# Mutating an antibody Fv against GreA

Target, transcription elongation factor GreA from Corynebacterium: MADNQTTWLTQESFDRLNDELNALKANRPALAAEINERREEGDLKENGGYHAAREQQGQEEARIAYLEELLDSATIGEAPQESGVALVGSVVHIYYDGDEDDKETFLIGTRGLESSNPDLETYSTDAPLGAALVGAKEGETREYKSPTGDTISVTLVKAEPYDPDRDVPRAEQ

Starting Fv, with heavy (HC) and light (LC) chains each numbered sequentially: VH: QVQLVQSGAEVRKPGASVKVSCKASGDTFSNYLYSWVRQAPGQGLEWMGGIDPLLEMLNYAQAFQGRVTITANESTSTAYMELSSLRSEDTAIYYCARADELFSPFEYWGAGTLVTVSS VL: DIQMTQSPSTLSASIGDRVTITCRASEGIKDQLAWYQQKPGKAPKLLIYKASTLQSGAPSRFSGSGSGTDFTLTISSLQPDDFATYYCQQYKDLPTTFGGGTKLEIK

Backbone model:
Amino acid sequence: MADNQTTWLTQESFDRLNDELNALKANRPALAAEINERREEGDLKENGGYHAAREQQGQEEARIAYLEELLDSATIGEAPQESGVALVGSVVHIYYDGDEDDKETFLIGTRGLESSNPDLETYSTDAPLGAALVGAKEGETREYKSPTGDTISVTLVKAEPYDPDRDVPRAEQ
Amino acid sequence: QVQLVQSGAEVRKPGASVKVSCKASGDTFSNYLYSWVRQAPGQGLEWMGGIDPLLEMLNYAQAFQGRVTITANESTSTAYMELSSLRSEDTAIYYCARADELFSPFEYWGAGTLVTVSS
Amino acid sequence: DIQMTQSPSTLSASIGDRVTITCRASEGIKDQLAWYQQKPGKAPKLLIYKASTLQSGAPSRFSGSGSGTDFTLTISSLQPDDFATYYCQQYKDLPTTFGGGTKLEIK
Repeated sequence: MADNQTTWLTQESFDRLNDELNALKANRPALAAEINERREEGDLKENGGYHAAREQQGQEEARIAYLEELLDSATIGEAPQESGVALVGSVVHIYYDGDEDDKETFLIGTRGLESSNPDLETYSTDAPLGAALVGAKEGETREYKSPTGDTISVTLVKAEPYDPDRDVPRAEQ
Repeated sequence: QVQLVQSGAEVRKPGASVKVSCKASGDTFSNYLYSWVRQAPGQGLEWMGGIDPLLEMLNYAQAFQGRVTITANESTSTAYMELSSLRSEDTAIYYCARADELFSPFEYWGAGTLVTVSS
Repeated sequence: DIQMTQSPSTLSASIGDRVTITCRASEGIKDQLAWYQQKPGKAPKLLIYKASTLQSGAPSRFSGSGSGTDFTLTISSLQPDDFATYYCQQYKDLPTTFGGGTKLEIK
């Protein structure tokens, strides 16, 4: 599947993610010190604090690596100005397998990017559904494979730019 | 007491792959982080990447991303580094080194493995 | 990436001399700096960590100082065994990076 070639972020989202990245990096010495302190307690196989600290370091470093890649590839700006084409930063209205009653609305984004609206889910272009929709025009039907190998079709009803300061556009009745 | 024993010297042609081993002893293998550092003839030290064998957490230097594969086998207490698509500039001594955790200095080093890439 | 700049690249000195080697980081690394000694045909050997903590078994004539971006390795009275190449390393951030080295030669 095609990789994410461009990542769009609002200035607000970029700043929030960058603050998280800096906070995680700033915690590196404290977590390293905790690991080494617990190593000096002996009997490492029976030391749950040691293993928990090692696991936490692994989780935080994975998040740091993700954020560094995301922010390094980011383009800062407003949501895409173009409507009618599904792009990163678009709110899309779709239906599945030709069934106009089987509807879904979501934001096309990247992992680690979330909408400010708790009722609006974000799907990554790394996922089969998001990858299949990127570049689609309203009225187009795209297909992708489920994990079980089933072919799923999805029809783009509407694509609009996401604006975190506005209500999510409703599909036409 | 703590020892890192590396596999012997290797000669390869350009385009081939090489896999170097590093057997650790003296401590519990999975409690430490194992890194690979190379040194070309007459040059300095260059970190390639490392592995936390407990978490199977991997970190690679950007210059080697896509060509280097670091693995570990806990049952044999052995770390491995495989470098593919070899070029003449990959001729170097490859060291394994152990750190207490990801942001610690390298307290223990293997003796190094010379990899020579020539046609 | 954090670049480590060592100077000088080569240093000639006599037994008994006081020797100073410097290392500069391209950004602040607090005290997360190590010094290594490497003799020809041998692996590097850790001498100093946390900028100034002497590794167990390292001779007391070695000392380290500095924090932030500027670091110094000092050998108070040079011995025959000290002729080697010295490297600094930052381990604050990934990728961990080394200085270009200082070759210490007998005069």

All structures and binding effects described here were predicted by computation, and none was measured.

## Trial 1: HC L102Q

With L102Q in CDR-H3, predicted binding weakened. HC Leu102 had packed against the target's Glu61, but with glutamine the complex could not be modelled confidently. Glutamate has a nonpolar stem beneath its charge, which leucine probably covered better than a polar amide could.

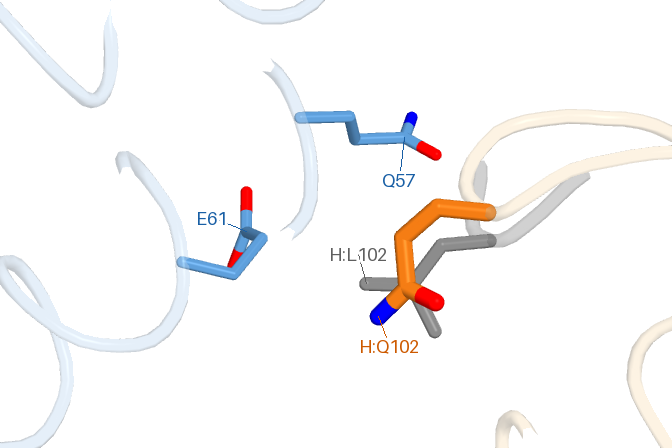
HC L102Q near target Gln57 and Glu61, with the old side chain gray, the new one orange and target residues blue. The close-ups each come from a single predicted structure, whose polar contacts are dashed; only those that persist from model to model count as bonds in the text.

## Trial 2: HC S104F

S104F, also in CDR-H3, weakened predicted binding to the target. HC Ser104 had only grazed the target's Asn36, and phenylalanine left the binding pose uncertain. A light contact need not mean spare room, and the ring may have been too bulky.

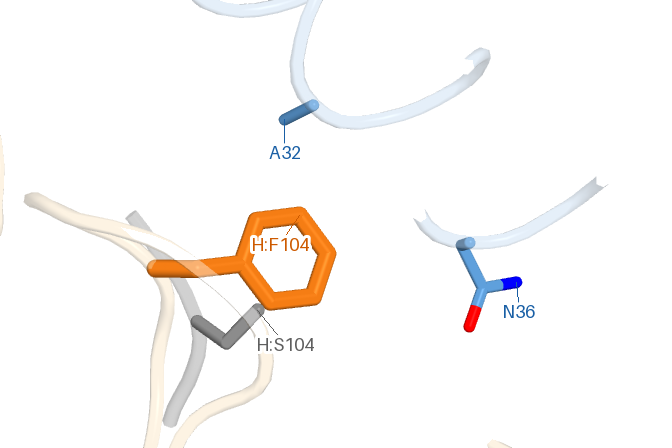
HC S104F beside target Ala32 and Asn36.

## Trial 3: LC K92Q

What K92Q produced in CDR-L3 was essentially unaltered predicted binding. LC Lys92 had brushed the target's Arg28, while glutamine brushed Lys25, Arg28 and Pro29. Removing a positive charge near basic residues might seem helpful, but these contacts were apparently too marginal to matter. The starting design was kept.

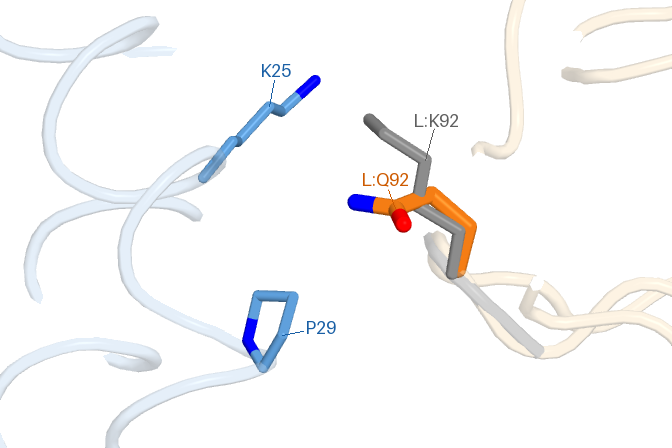
LC K92Q near target Lys25 and Pro29, with the old binder laid onto the new pose.

## Trial 4: HC D52T

With D52T in CDR-H2, modelled binding weakened. HC Asp52 had formed a salt bridge with the target's Arg54, and no reliable pose emerged with threonine. A neutral hydroxyl cannot replace a carboxylate's charge, so the lost pairing was the likely cause.

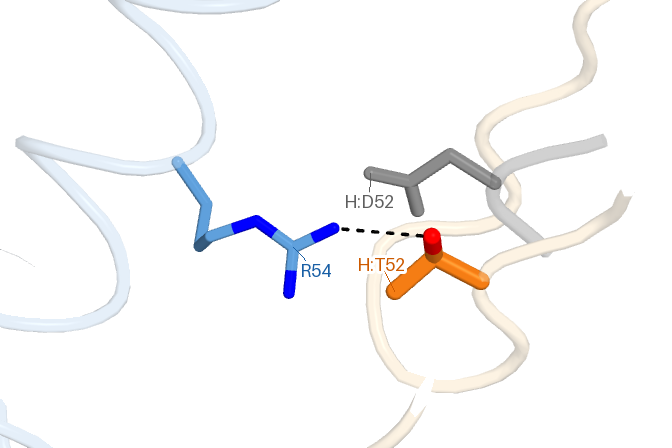
HC D52T beside target Arg54.

## Trial 5: HC S104D

S104D weakened computed binding. Serine's light touch on the target's Asn36 gave way to an uncertain pose. Since aspartate and phenylalanine differ so much in chemistry, their shared setback suggested a preference for something small and uncharged at HC position 104.

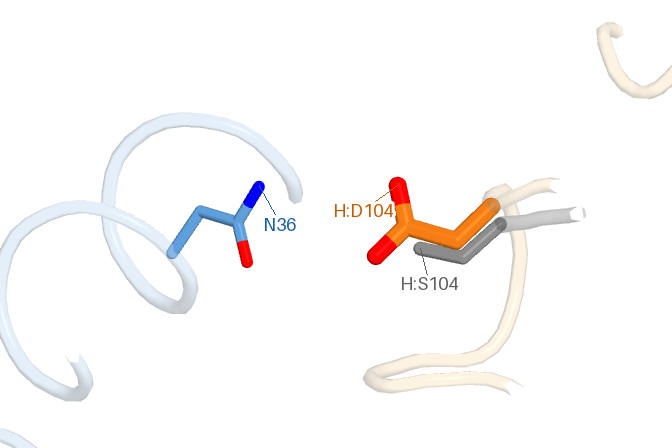
HC S104D beside target Asn36.

## Trial 6: LC D93Y

What D93Y produced in CDR-L3 was weaker predicted binding. LC Asp93 had made a salt bridge with the target's Arg28, whereas the tyrosine variant could not be placed with confidence. Aromatic rings can stack on arginine, but this site seemed to favor a compact negative charge.

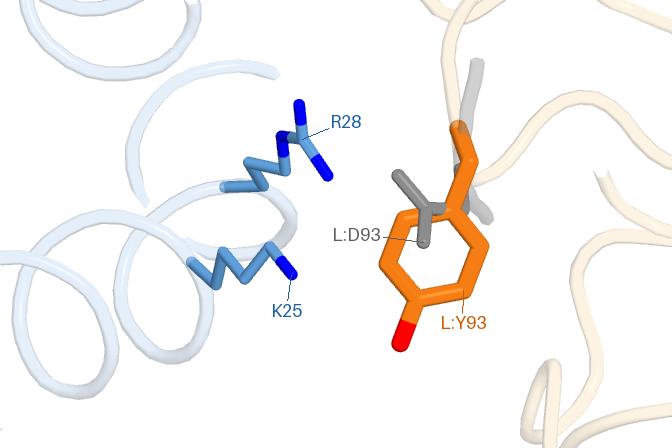
LC D93Y near target Lys25 and Arg28.

## Trial 7: HC Y32F

With Y32F in CDR-H1, predicted binding held steady. HC Tyr32 and its replacement both packed against the target's Arg39, suggesting that the ring supplied the contact and the hydroxyl added little. The starting design remained the best design so far.

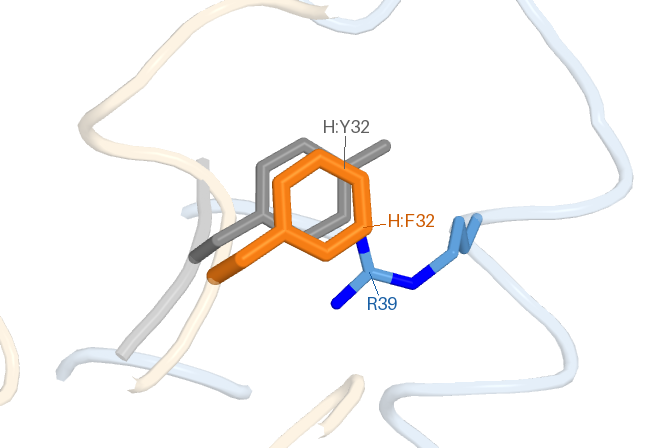
HC Y32F beside target Arg39.

## Trial 8: LC K30I

K30I in CDR-L1 greatly strengthened predicted binding. LC Lys30 had made no lasting contact with the target, and isoleucine only grazed the target's Pro29, too little to explain so large a gain. A nonpolar side chain suits a proline ring, and removing a positive charge near the target's Lys25 and Arg28 may also have helped. This variant became the best design so far.

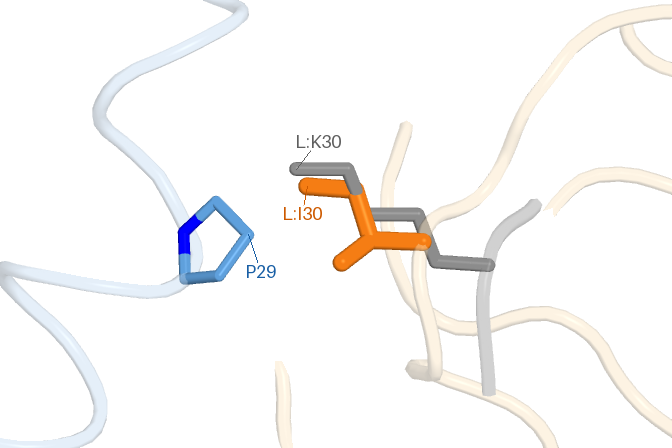
LC K30I near target Pro29.

## Trial 9: HC N31D

What N31D produced in CDR-H1 was tighter predicted binding. HC Asn31 had hydrogen-bonded through its backbone to the target's Arg39 and Tyr50. Aspartate kept those bonds and also packed against the target's Leu44. It preserves asparagine's shape while adding a negative charge, which plausibly suited the target's nearby Arg39 and Arg54, although it formed no salt bridge at this stage. N31D was carried forward with K30I.

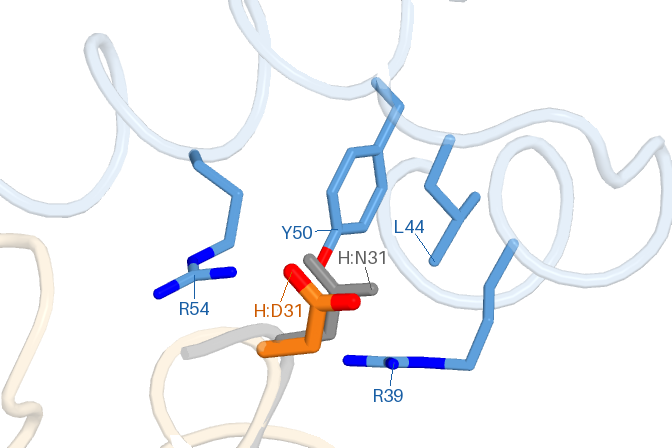
HC N31D among target Arg39, Leu44, Tyr50 and Arg54.

## Trial 10: HC L54Y

With L54Y in CDR-H2, modelled binding improved. HC Leu54 had packed against the target's Arg54. Tyrosine retained that contact and both packed against and hydrogen-bonded to the target's Glu55, while HC Asp31 gained a salt bridge with Arg54. A broad ring tipped with a hydroxyl can serve an arginine and a glutamate at once, which probably contributed. L54Y joined the best design so far.

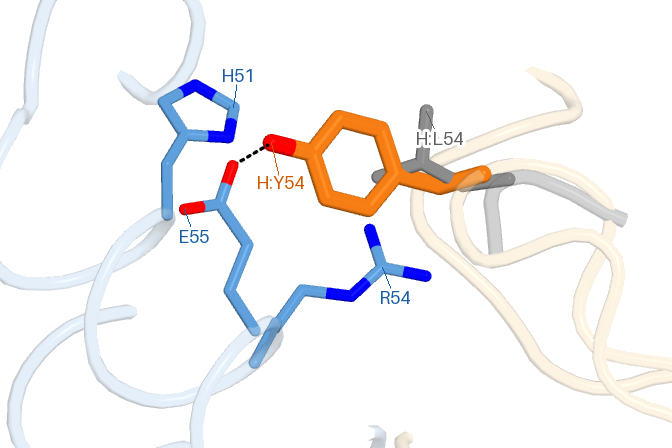
HC L54Y near target His51, Arg54 and Glu55.

## Trial 11: HC S104F

S104F, now on the design carrying three mutations, sharply weakened predicted binding. In this background HC Ser104 hydrogen-bonded to the target's Asn36. Phenylalanine packed against Asn36 but had no hydroxyl to keep the bond. That loss, perhaps with crowding, fitted the earlier hints that a small, neutral, polar residue belonged here.

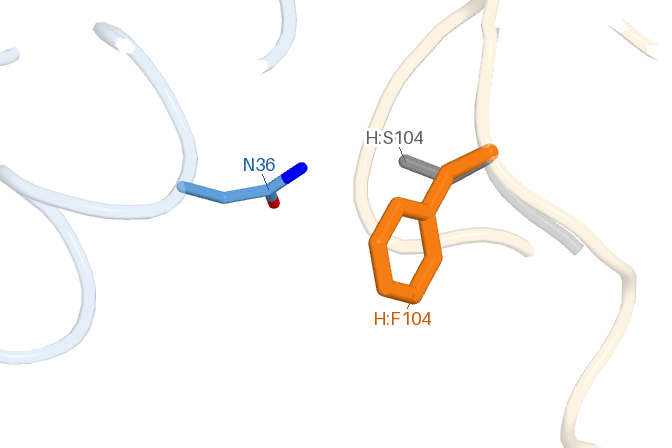
HC S104F beside target Asn36.

## Trial 12: HC L102P

What L102P produced was far weaker predicted binding. HC Leu102 had still been packing against the target's Glu61, and proline left no dependable pose. Like glutamine, proline probably could not reproduce leucine's nonpolar contact, and its constrained backbone may also have distorted CDR-H3.

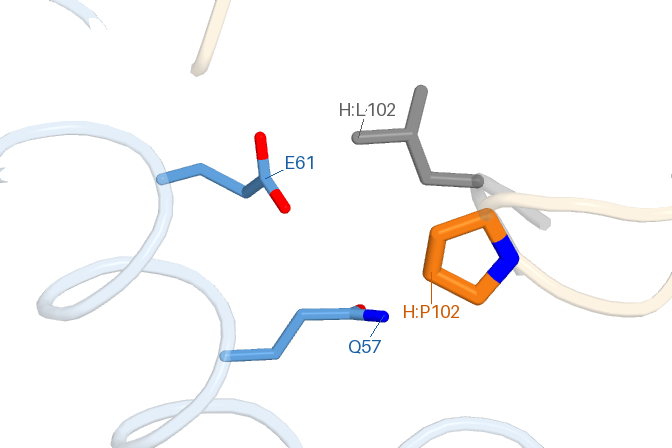
HC L102P near target Gln57 and Glu61.

## Trial 13: HC Y32F

With Y32F in the newer background, computed binding held steady. Either ring at HC position 32 packed against the target's Arg39, so the hydroxyl again appeared dispensable. With nothing gained, tyrosine stayed.

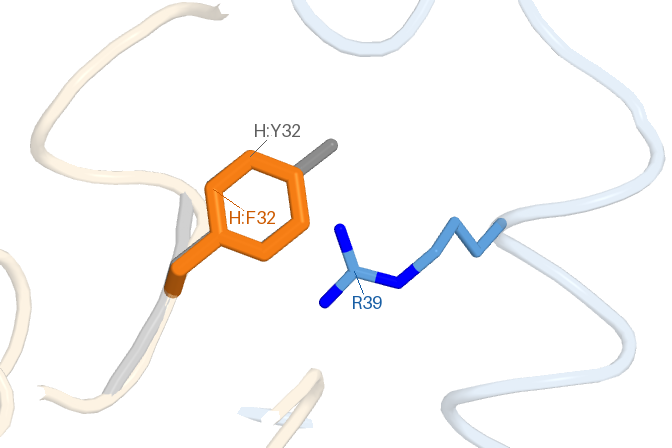
HC Y32F beside target Arg39.

## Trial 14: LC K92Q

K92Q left predicted binding about unchanged. LC Lys92 had skimmed the target's Lys25, Arg28 and Pro29. Glutamine hydrogen-bonded to the backbone of Lys25, used its own backbone to bond to Arg28, and packed against Pro29. LC Asp93 also gained a salt bridge with Lys25, but HC Met57 lost its packing against the target's Glu61. Gains and losses may have cancelled, and the mutation was not kept.

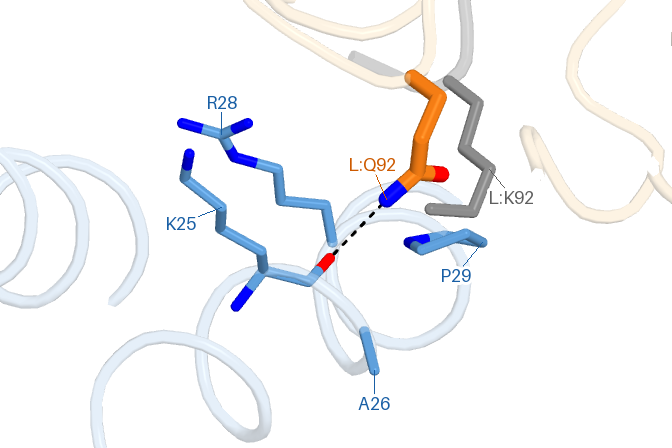
LC K92Q near target Lys25, Ala26, Arg28 and Pro29.

## The final design

The best design overall combined LC K30I with HC N31D/L54Y. It had a confidently modelled interface and was predicted to bind far better than the starting Fv.

Final sequence: VH: QVQLVQSGAEVRKPGASVKVSCKASGDTFSDYLYSWVRQAPGQGLEWMGGIDPYLEMLNYAQAFQGRVTITANESTSTAYMELSSLRSEDTAIYYCARADELFSPFEYWGAGTLVTVSS VL: DIQMTQSPSTLSASIGDRVTITCRASEGIIDQLAWYQQKPGKAPKLLIYKASTLQSGAPSRFSGSGSGTDFTLTISSLQPDDFATYYCQQYKDLPTTFGGGTKLEIK

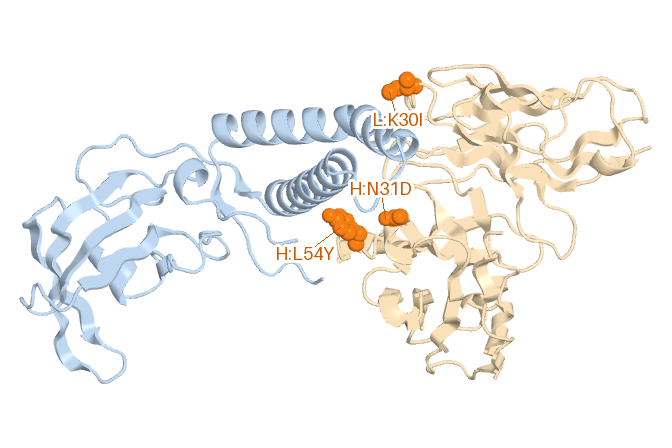
The whole final complex, with GreA pale blue, the Fv pale orange and side chains that differ from the start as orange spheres.

## What GreA wants from a binder

The predictions favor meeting this largely helical site's arginines with acids and aromatic rings. Target Arg54 paired with aspartates at HC 31 and 52, and target Arg28 with one at LC 93. Target Arg39 took backbone hydrogen bonds from HC 31 and 100, and packed against either tyrosine or phenylalanine at HC 32. Tyrosine at HC 54 spanned target Arg54 and Glu55.

In CDR-H3, the predictions favor leucine at HC 102 against target Glu61 and serine at HC 104 for target Asn36. HC Glu101 and Phe103 also made contacts but were never varied. Isoleucine was strongly preferred to lysine at LC 30, near target Pro29, whereas LC 92 accepted lysine or glutamine.

The changes to avoid, by these predictions, are giving up the acids at HC 52 or LC 93, placing glutamine or proline at HC 102, and putting bulk or a negative charge at HC 104.